# Nanobody mutations against a PrcB C-terminal domain-containing protein

The site on this PrcB C-terminal domain-containing protein from Planctomycetota mixes strands with loops, and greasy side chains with polar ones. A binder has to cover the greasy patches while replacing the hydrogen bonds that polar groups lose when water is displaced.

Target: MLVGAVAIVGCQLDKPGPTTLPADAEELPILWQTSGTYSRLTKAVRLVIRDAGTLAQVPLCEVPVNFETEMVLLAGLGPTPRSDCGIIIQQAWKKNGRIWVLERQVYPGSQMSSGLRPASPWTVVVVPRSDLDVEGYSSSPPRGLLLPGSPPH

Starting nanobody (VHH): QVQLVETGGGLVQAGGSLRLSCAASGNISSINEMGWFRQAPGKQRELVAAITRGGSTDYADSVKGRFTISRDNTKGSVYLQMNSLKPEDTAVYYCAALVSEGRDNTPVYWGRGTQVTVSS

The two are predicted to dock like this:
């Protein structure tokens, strides 16, 4: 666990997590991934989504998923004052009866937008379905997750 | 939505060349910018090269003069010509497409990646 002062600069993950893939882990392939700078997410969130009803509650993007064989991992940083950083899920793996997720910062839109606008960055991936607990990820969206009144796109 | 498929990776000796291709499918008319990122084990995913619909390019300093990005807007394809390859170029290379899906909704879609390995 990292302890001590951390310099917080624009593009910072909101929580600690694994930093490397263990040598003896069973990697879980990422079948599809998208990310975005803006969303209606009001807080940091980590979701594992195994059905269409749950996915419909967090309409960030259209997701090409077959819930019979696949599931969705969703990570959001929540509101940030700047739009010059983002998040991706780099890897996921099975180990010790759980799924672990390696998250990384990414700069996918910075050259396309010098955005000083408020943002709420997010990423969505499709992975093979598993009923194992995903460390740090919940199966149910928290209440008040989305800002009201935004277009339903 | 957009799906991206990379091809052209492989093993090459230092000083050699490779050409990566990326084909987009789905809503390709909405793609604003395409590019290549790379990720070596234990490192963050970094921009290599990007190209706008109008043909403006941007390159990481580490690849300037060695790599050339190009794009076929009609096919929704992007290419990366990699010359004078070095062992430090070894990585998984990801195609990326910035897509406009509405006001303030500009997601990036990612390919699954193609491995490039440069042996010394």

All structures and binding effects were evaluated in silico, and none was measured. Numbering is sequential along each chain, rather than following an antibody scheme. Each mutant was made from the best design so far and compared with it.

## CDR3 and the flanking loops

In the starting model, binder V108 and W110 paired through their backbones with target S35 and Q33, while binder E33 and L98 lay against target M112.

With E33->Y + D58->H + D104->Q introduced, the predicted affinity fell sharply. In the binder, E33 (CDR1) had touched target M112, D58 (CDR2) had grazed target Q111, and D104 (CDR3) had formed a salt bridge with target R117. Three negative charges went at once and no reliable pose emerged, so no single mutation could be blamed.

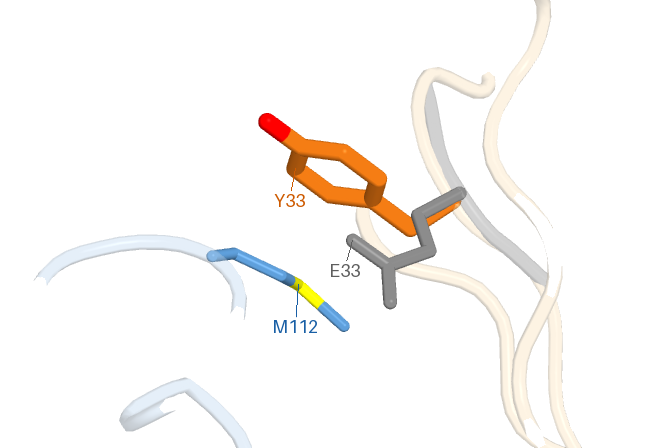
E33->Y near target M112, laid onto the earlier pose, with the old side chain gray, the new one orange and the target blue. In every panel, a dashed line is a polar contact in that particular model; a bond that most other predictions lack is treated as absent in the text.

The D104->F mutant, modelled with the target, was seemingly a much weaker binder, and its placement was uncertain. Phenylalanine cannot pair with the charge of target R117, which suggested that the starting design, as it stood, relied on that salt bridge.

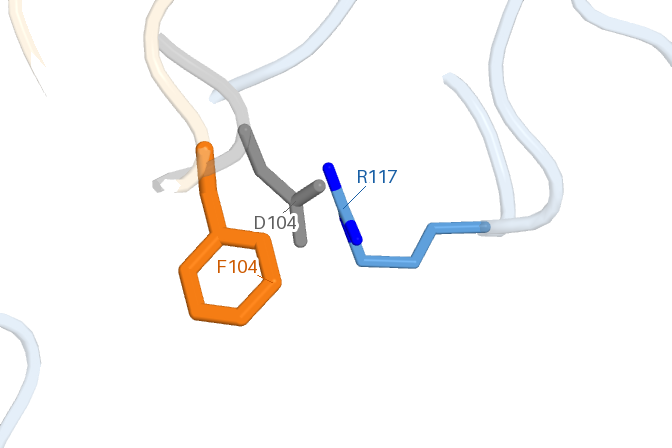
D104->F beside target R117.

D58->E left the predicted hold on the target about as it was. Glutamate kept the charge and reached one carbon further, turning a glancing touch on target Q111 into packing, apparently to little benefit. The starting design was retained.

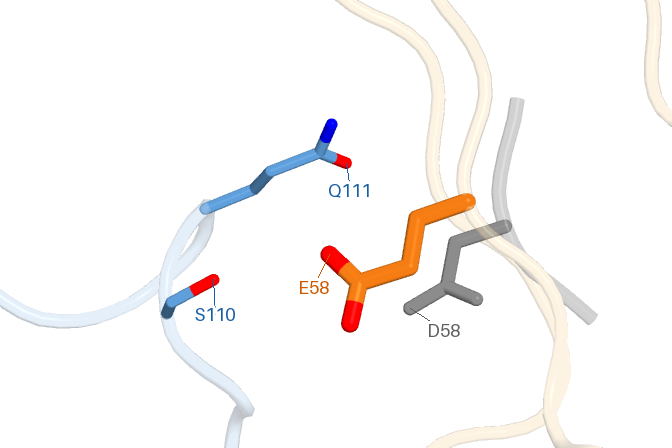
D58->E with target S110 and Q111.

With Y109->M in place, the binder was predicted to underperform the starting design. This CDR3 tyrosine had rested on target W32 and T34, whereas the mutant could not be placed with confidence. A flexible methionine was probably a poor substitute for a flat ring beside tryptophan.

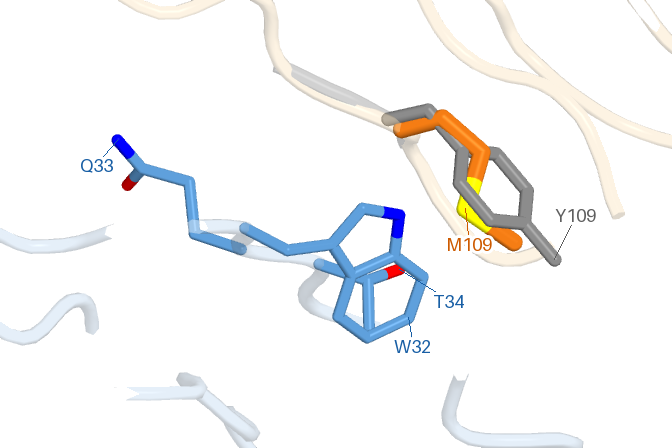
Y109->M with target W32, Q33 and T34.

E33->N + L98->M + D104->Y strengthened predicted binding and gave a new best design. Binder N33 hydrogen-bonded to the backbone of target Q111, while M98 in CDR3 kept leucine's contact with target M112. Binder Y104 gave up the salt bridge and only brushed target Y38. In the binder framework, Q44 and R45 gained contacts along target Q105 to Y107, though R112 lost its packing on target L31. The salt bridge was evidently dispensable in this combination, but the credit could not be divided.

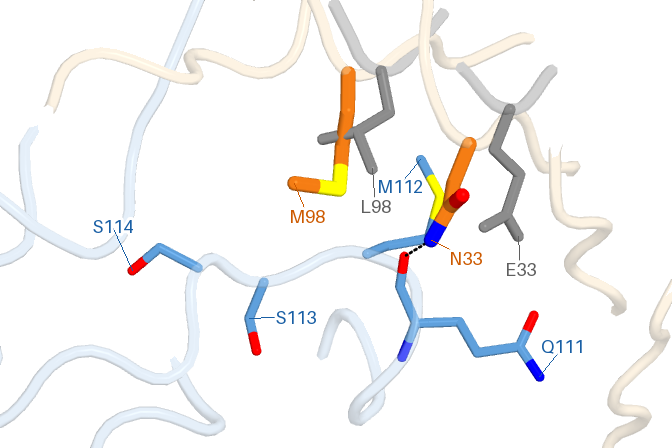
L98->M + E33->N with target Q111, M112, S113 and S114.

## CDR3 along the target strand

With V108->I introduced, the predicted affinity rose, and the mutation was carried forward. Isoleucine preserved valine's backbone hydrogen bonds to target T34 and S35 and added packing on target P108. Binder M98 also reached target S113, while Q44 and R45 shed some contacts. The extra carbon plausibly buried more greasy surface while keeping a branched shape that suits strands.

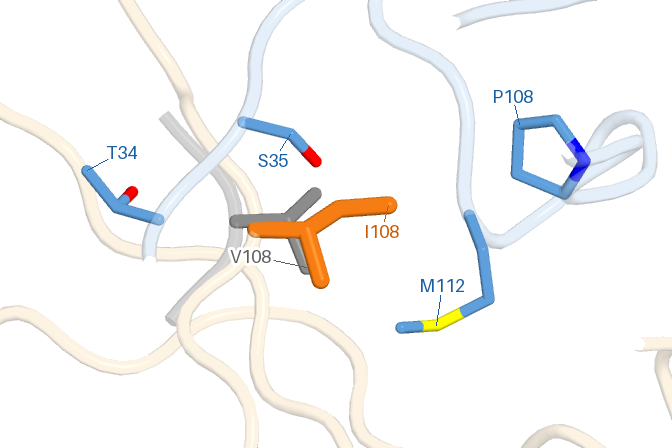
V108->I with target T34, S35, P108 and M112.

The N105->G mutant was seemingly a stronger binder in the model and became the best design so far. The asparagine had only skimmed target Y38, L60, L116 and W122, and glycine made no lasting contact. Binder Q44 and R45 recovered their contacts, while N33 and I108 lost some packing. Local contacts did not explain the gain; glycine may have let CDR3 bend more comfortably.

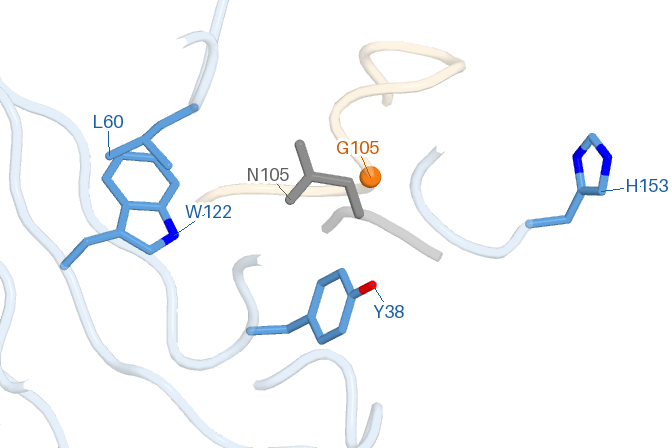
N105->G with target Y38, L60, W122 and H153.

T57->H + A96->L + Y109->T left the predicted hold far looser. In CDR2, H57 lost threonine's faint contact with target Q111, while binder L96 packed on target M112, which alanine had scarcely reached. Binder T109 hydrogen-bonded to target T34 but no longer covered W32. Binder F37 lost target M112, and Q44 and R45 lost target Q105. The missing ring was a likely cause, though crowding by leucine could have contributed.

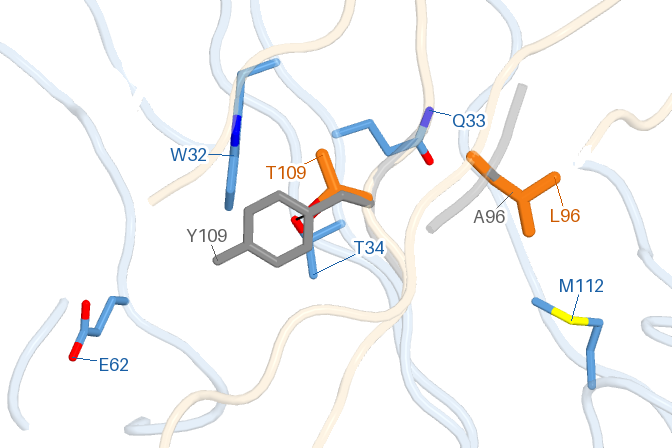
Y109->T + A96->L with target W32, Q33, T34, E62 and M112.

With Y109->M in place on this newer background, the binder was predicted to fall far short of the best design so far. Methionine touched target T34 but not W32, and the binder adopted a different pose. A hydrophobic side chain alone seemed insufficient here.

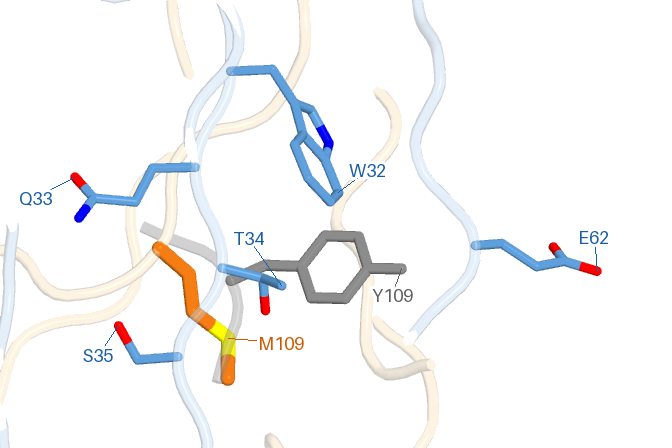
Y109->M with target W32, Q33, T34, S35 and E62.

## Contacts with the target loops

Y104->R greatly weakened predicted binding. By this stage, binder Y104 lay across target P59, L60, C61 and E62. Arginine might in principle have paired with that glutamate, but no dependable pose was found. The largely nonpolar patch probably suited a ring better than a long, charged side chain.

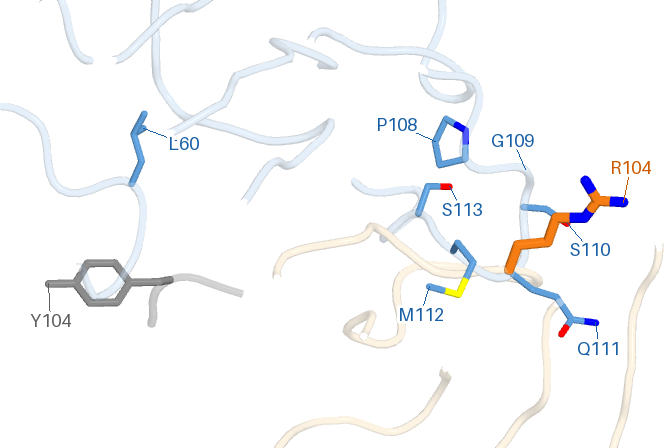
Y104->R laid onto the earlier pose, with target L60 and P108 to S113.

With N33->Q + M34->I + I51->V introduced, the predicted affinity dropped steeply and the pose changed. Binder N33 had hydrogen-bonded to the backbone of target Q111, while M34 (CDR1) and I51 (CDR2) had barely reached target M112 and Q111, respectively. None of the replacements kept a steady contact. Glutamine may have been too long for that bond, or the other mutations may have altered the packing beneath the binder's loops.

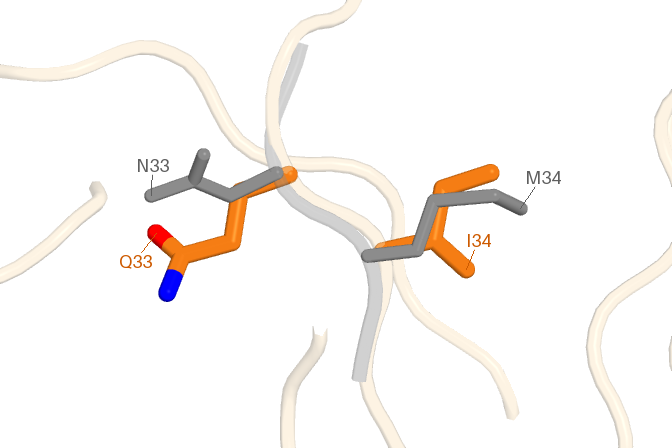
N33->Q + M34->I, with the old binder laid onto the new pose and no target residue close enough to draw.

## CDR3 and CDR2 across strand and loops

The Y109->E mutant was seemingly a far weaker binder, with no trustworthy modelled pose. It exchanged the ring on target W32 and T34 for a carboxylate, which would probably be costly to bury there.

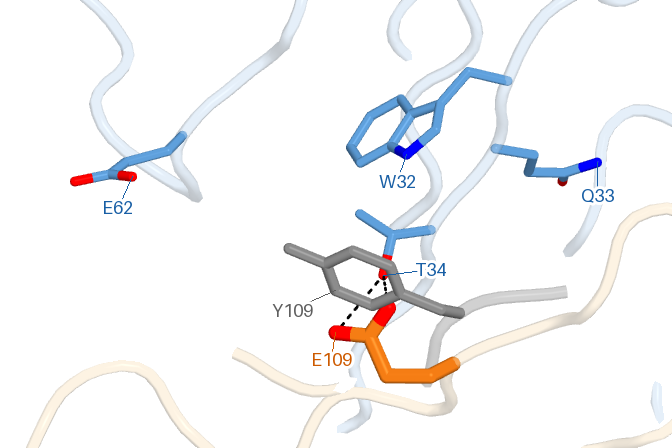
Y109->E with target W32, Q33, T34 and E62.

A50->S + R103->I + Y104->F + T106->V left the predicted hold tighter, and all four mutations were kept. In CDR2, S50 retained alanine's packing on target Q111 and M112 and added a hydrogen bond to Q111, which binder T52 and S56 also engaged. In CDR3, I103 gave up arginine's contact with target P151 and just grazed Y38. Binder F104 stayed on target P59, L60 and C61 but left E62, and binder V106 packed on target S114, where threonine had had no steady partner. The Q44 and R45 contacts with target Q105 and Y107 disappeared again.

No mutation was isolated here. Still, phenylalanine at 104, unfavorable in the starting design, was now part of a predicted improvement, so its value apparently depended on its surroundings.

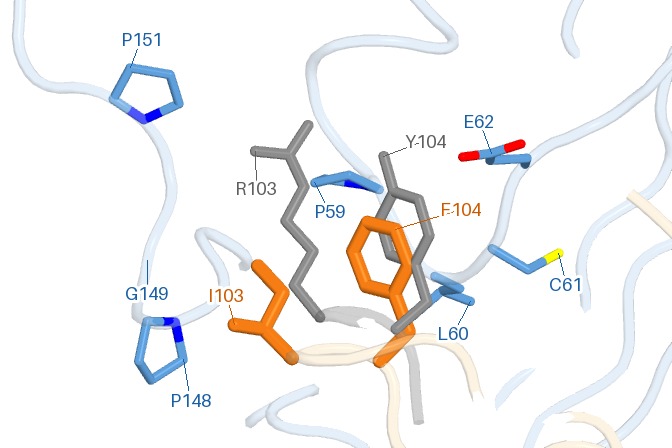
Y104->F + R103->I with target P59 to E62, P148, G149 and P151.

With M98->I + I108->P + Y109->G in place, the binder was predicted to do far worse than the best design so far, and no pose was convincing. Binder M98 had spanned target M112 to S114, I108 had paired with target S35, and Y109 had covered target W32 and T34. Proline lacks the backbone NH used in strand pairing and glycine has no side chain to pack, so several causes were plausible.

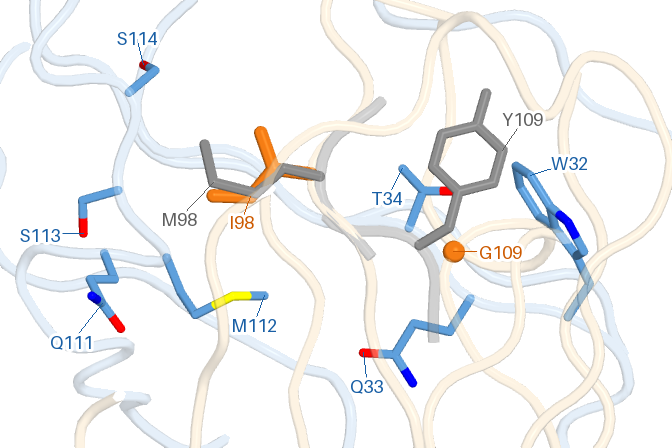
M98->I + Y109->G laid onto the earlier pose, with target W32 to T34 and Q111 to S114.

M98->L + I103->E + G105->I markedly weakened predicted binding and left the pose unresolved. Binder M98 had packed on target M112 to S114, while I103 and G105 lay at the fringe near target Y38. Shorter reach at 98, a new charge at 103 or lost flexibility at 105 could each have mattered.

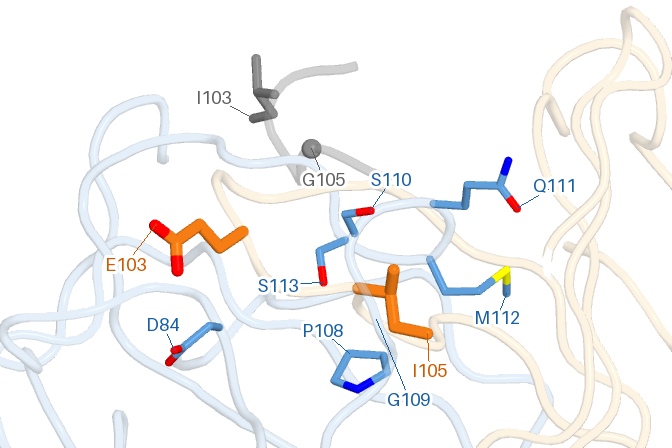
I103->E + G105->I laid onto the earlier pose, with target D84 and P108 to S113.

## What the target wants from a binder

The best design overall carried E33->N + A50->S + L98->M + R103->I + D104->F + N105->G + T106->V + V108->I. It had a confidently modelled interface and was predicted to bind far better than the start.

Final design: QVQLVETGGGLVQAGGSLRLSCAASGNISSINNMGWFRQAPGKQRELVASITRGGSTDYADSVKGRFTISRDNTKGSVYLQMNSLKPEDTAVYYCAAMVSEGIFGVPIYWGRGTQVTVSS

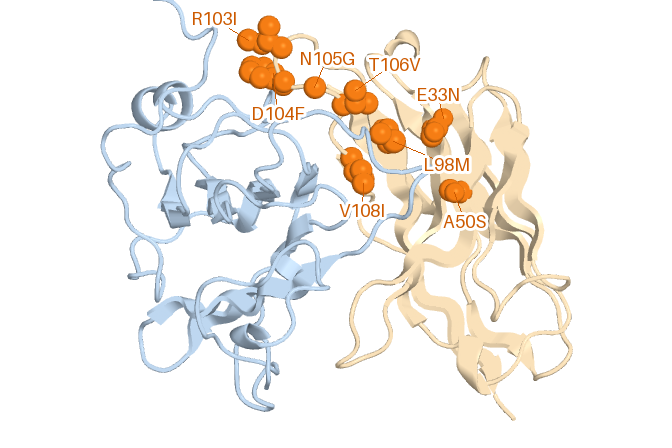
The final complex, with the target pale blue, the binder pale orange and side chains that differ from the start as orange spheres.

The predictions favored backbone pairing of binder positions 108 and 110 with target S35 and Q33, with isoleucine at 108 and tyrosine at 109 covering target W32 and T34. Binder F37, Q39, R45, P107, W110 and R112 also carried the interface, but were never varied.

At the target loops, the favored design placed small polar residues at binder 33 and 50 to hydrogen-bond with target Q111, and hydrophobic ones at 98 and 106 against target M112 to S114. These all arrived in combinations, so their individual worth remained uncertain. Glycine was favored at binder 105, and an aromatic ring at 104 suited target P59 to C61 once other positions had changed.

The predictions argued against removing the ring at binder 109, placing arginine at 104, or trading the starting salt bridge for phenylalanine with no other change.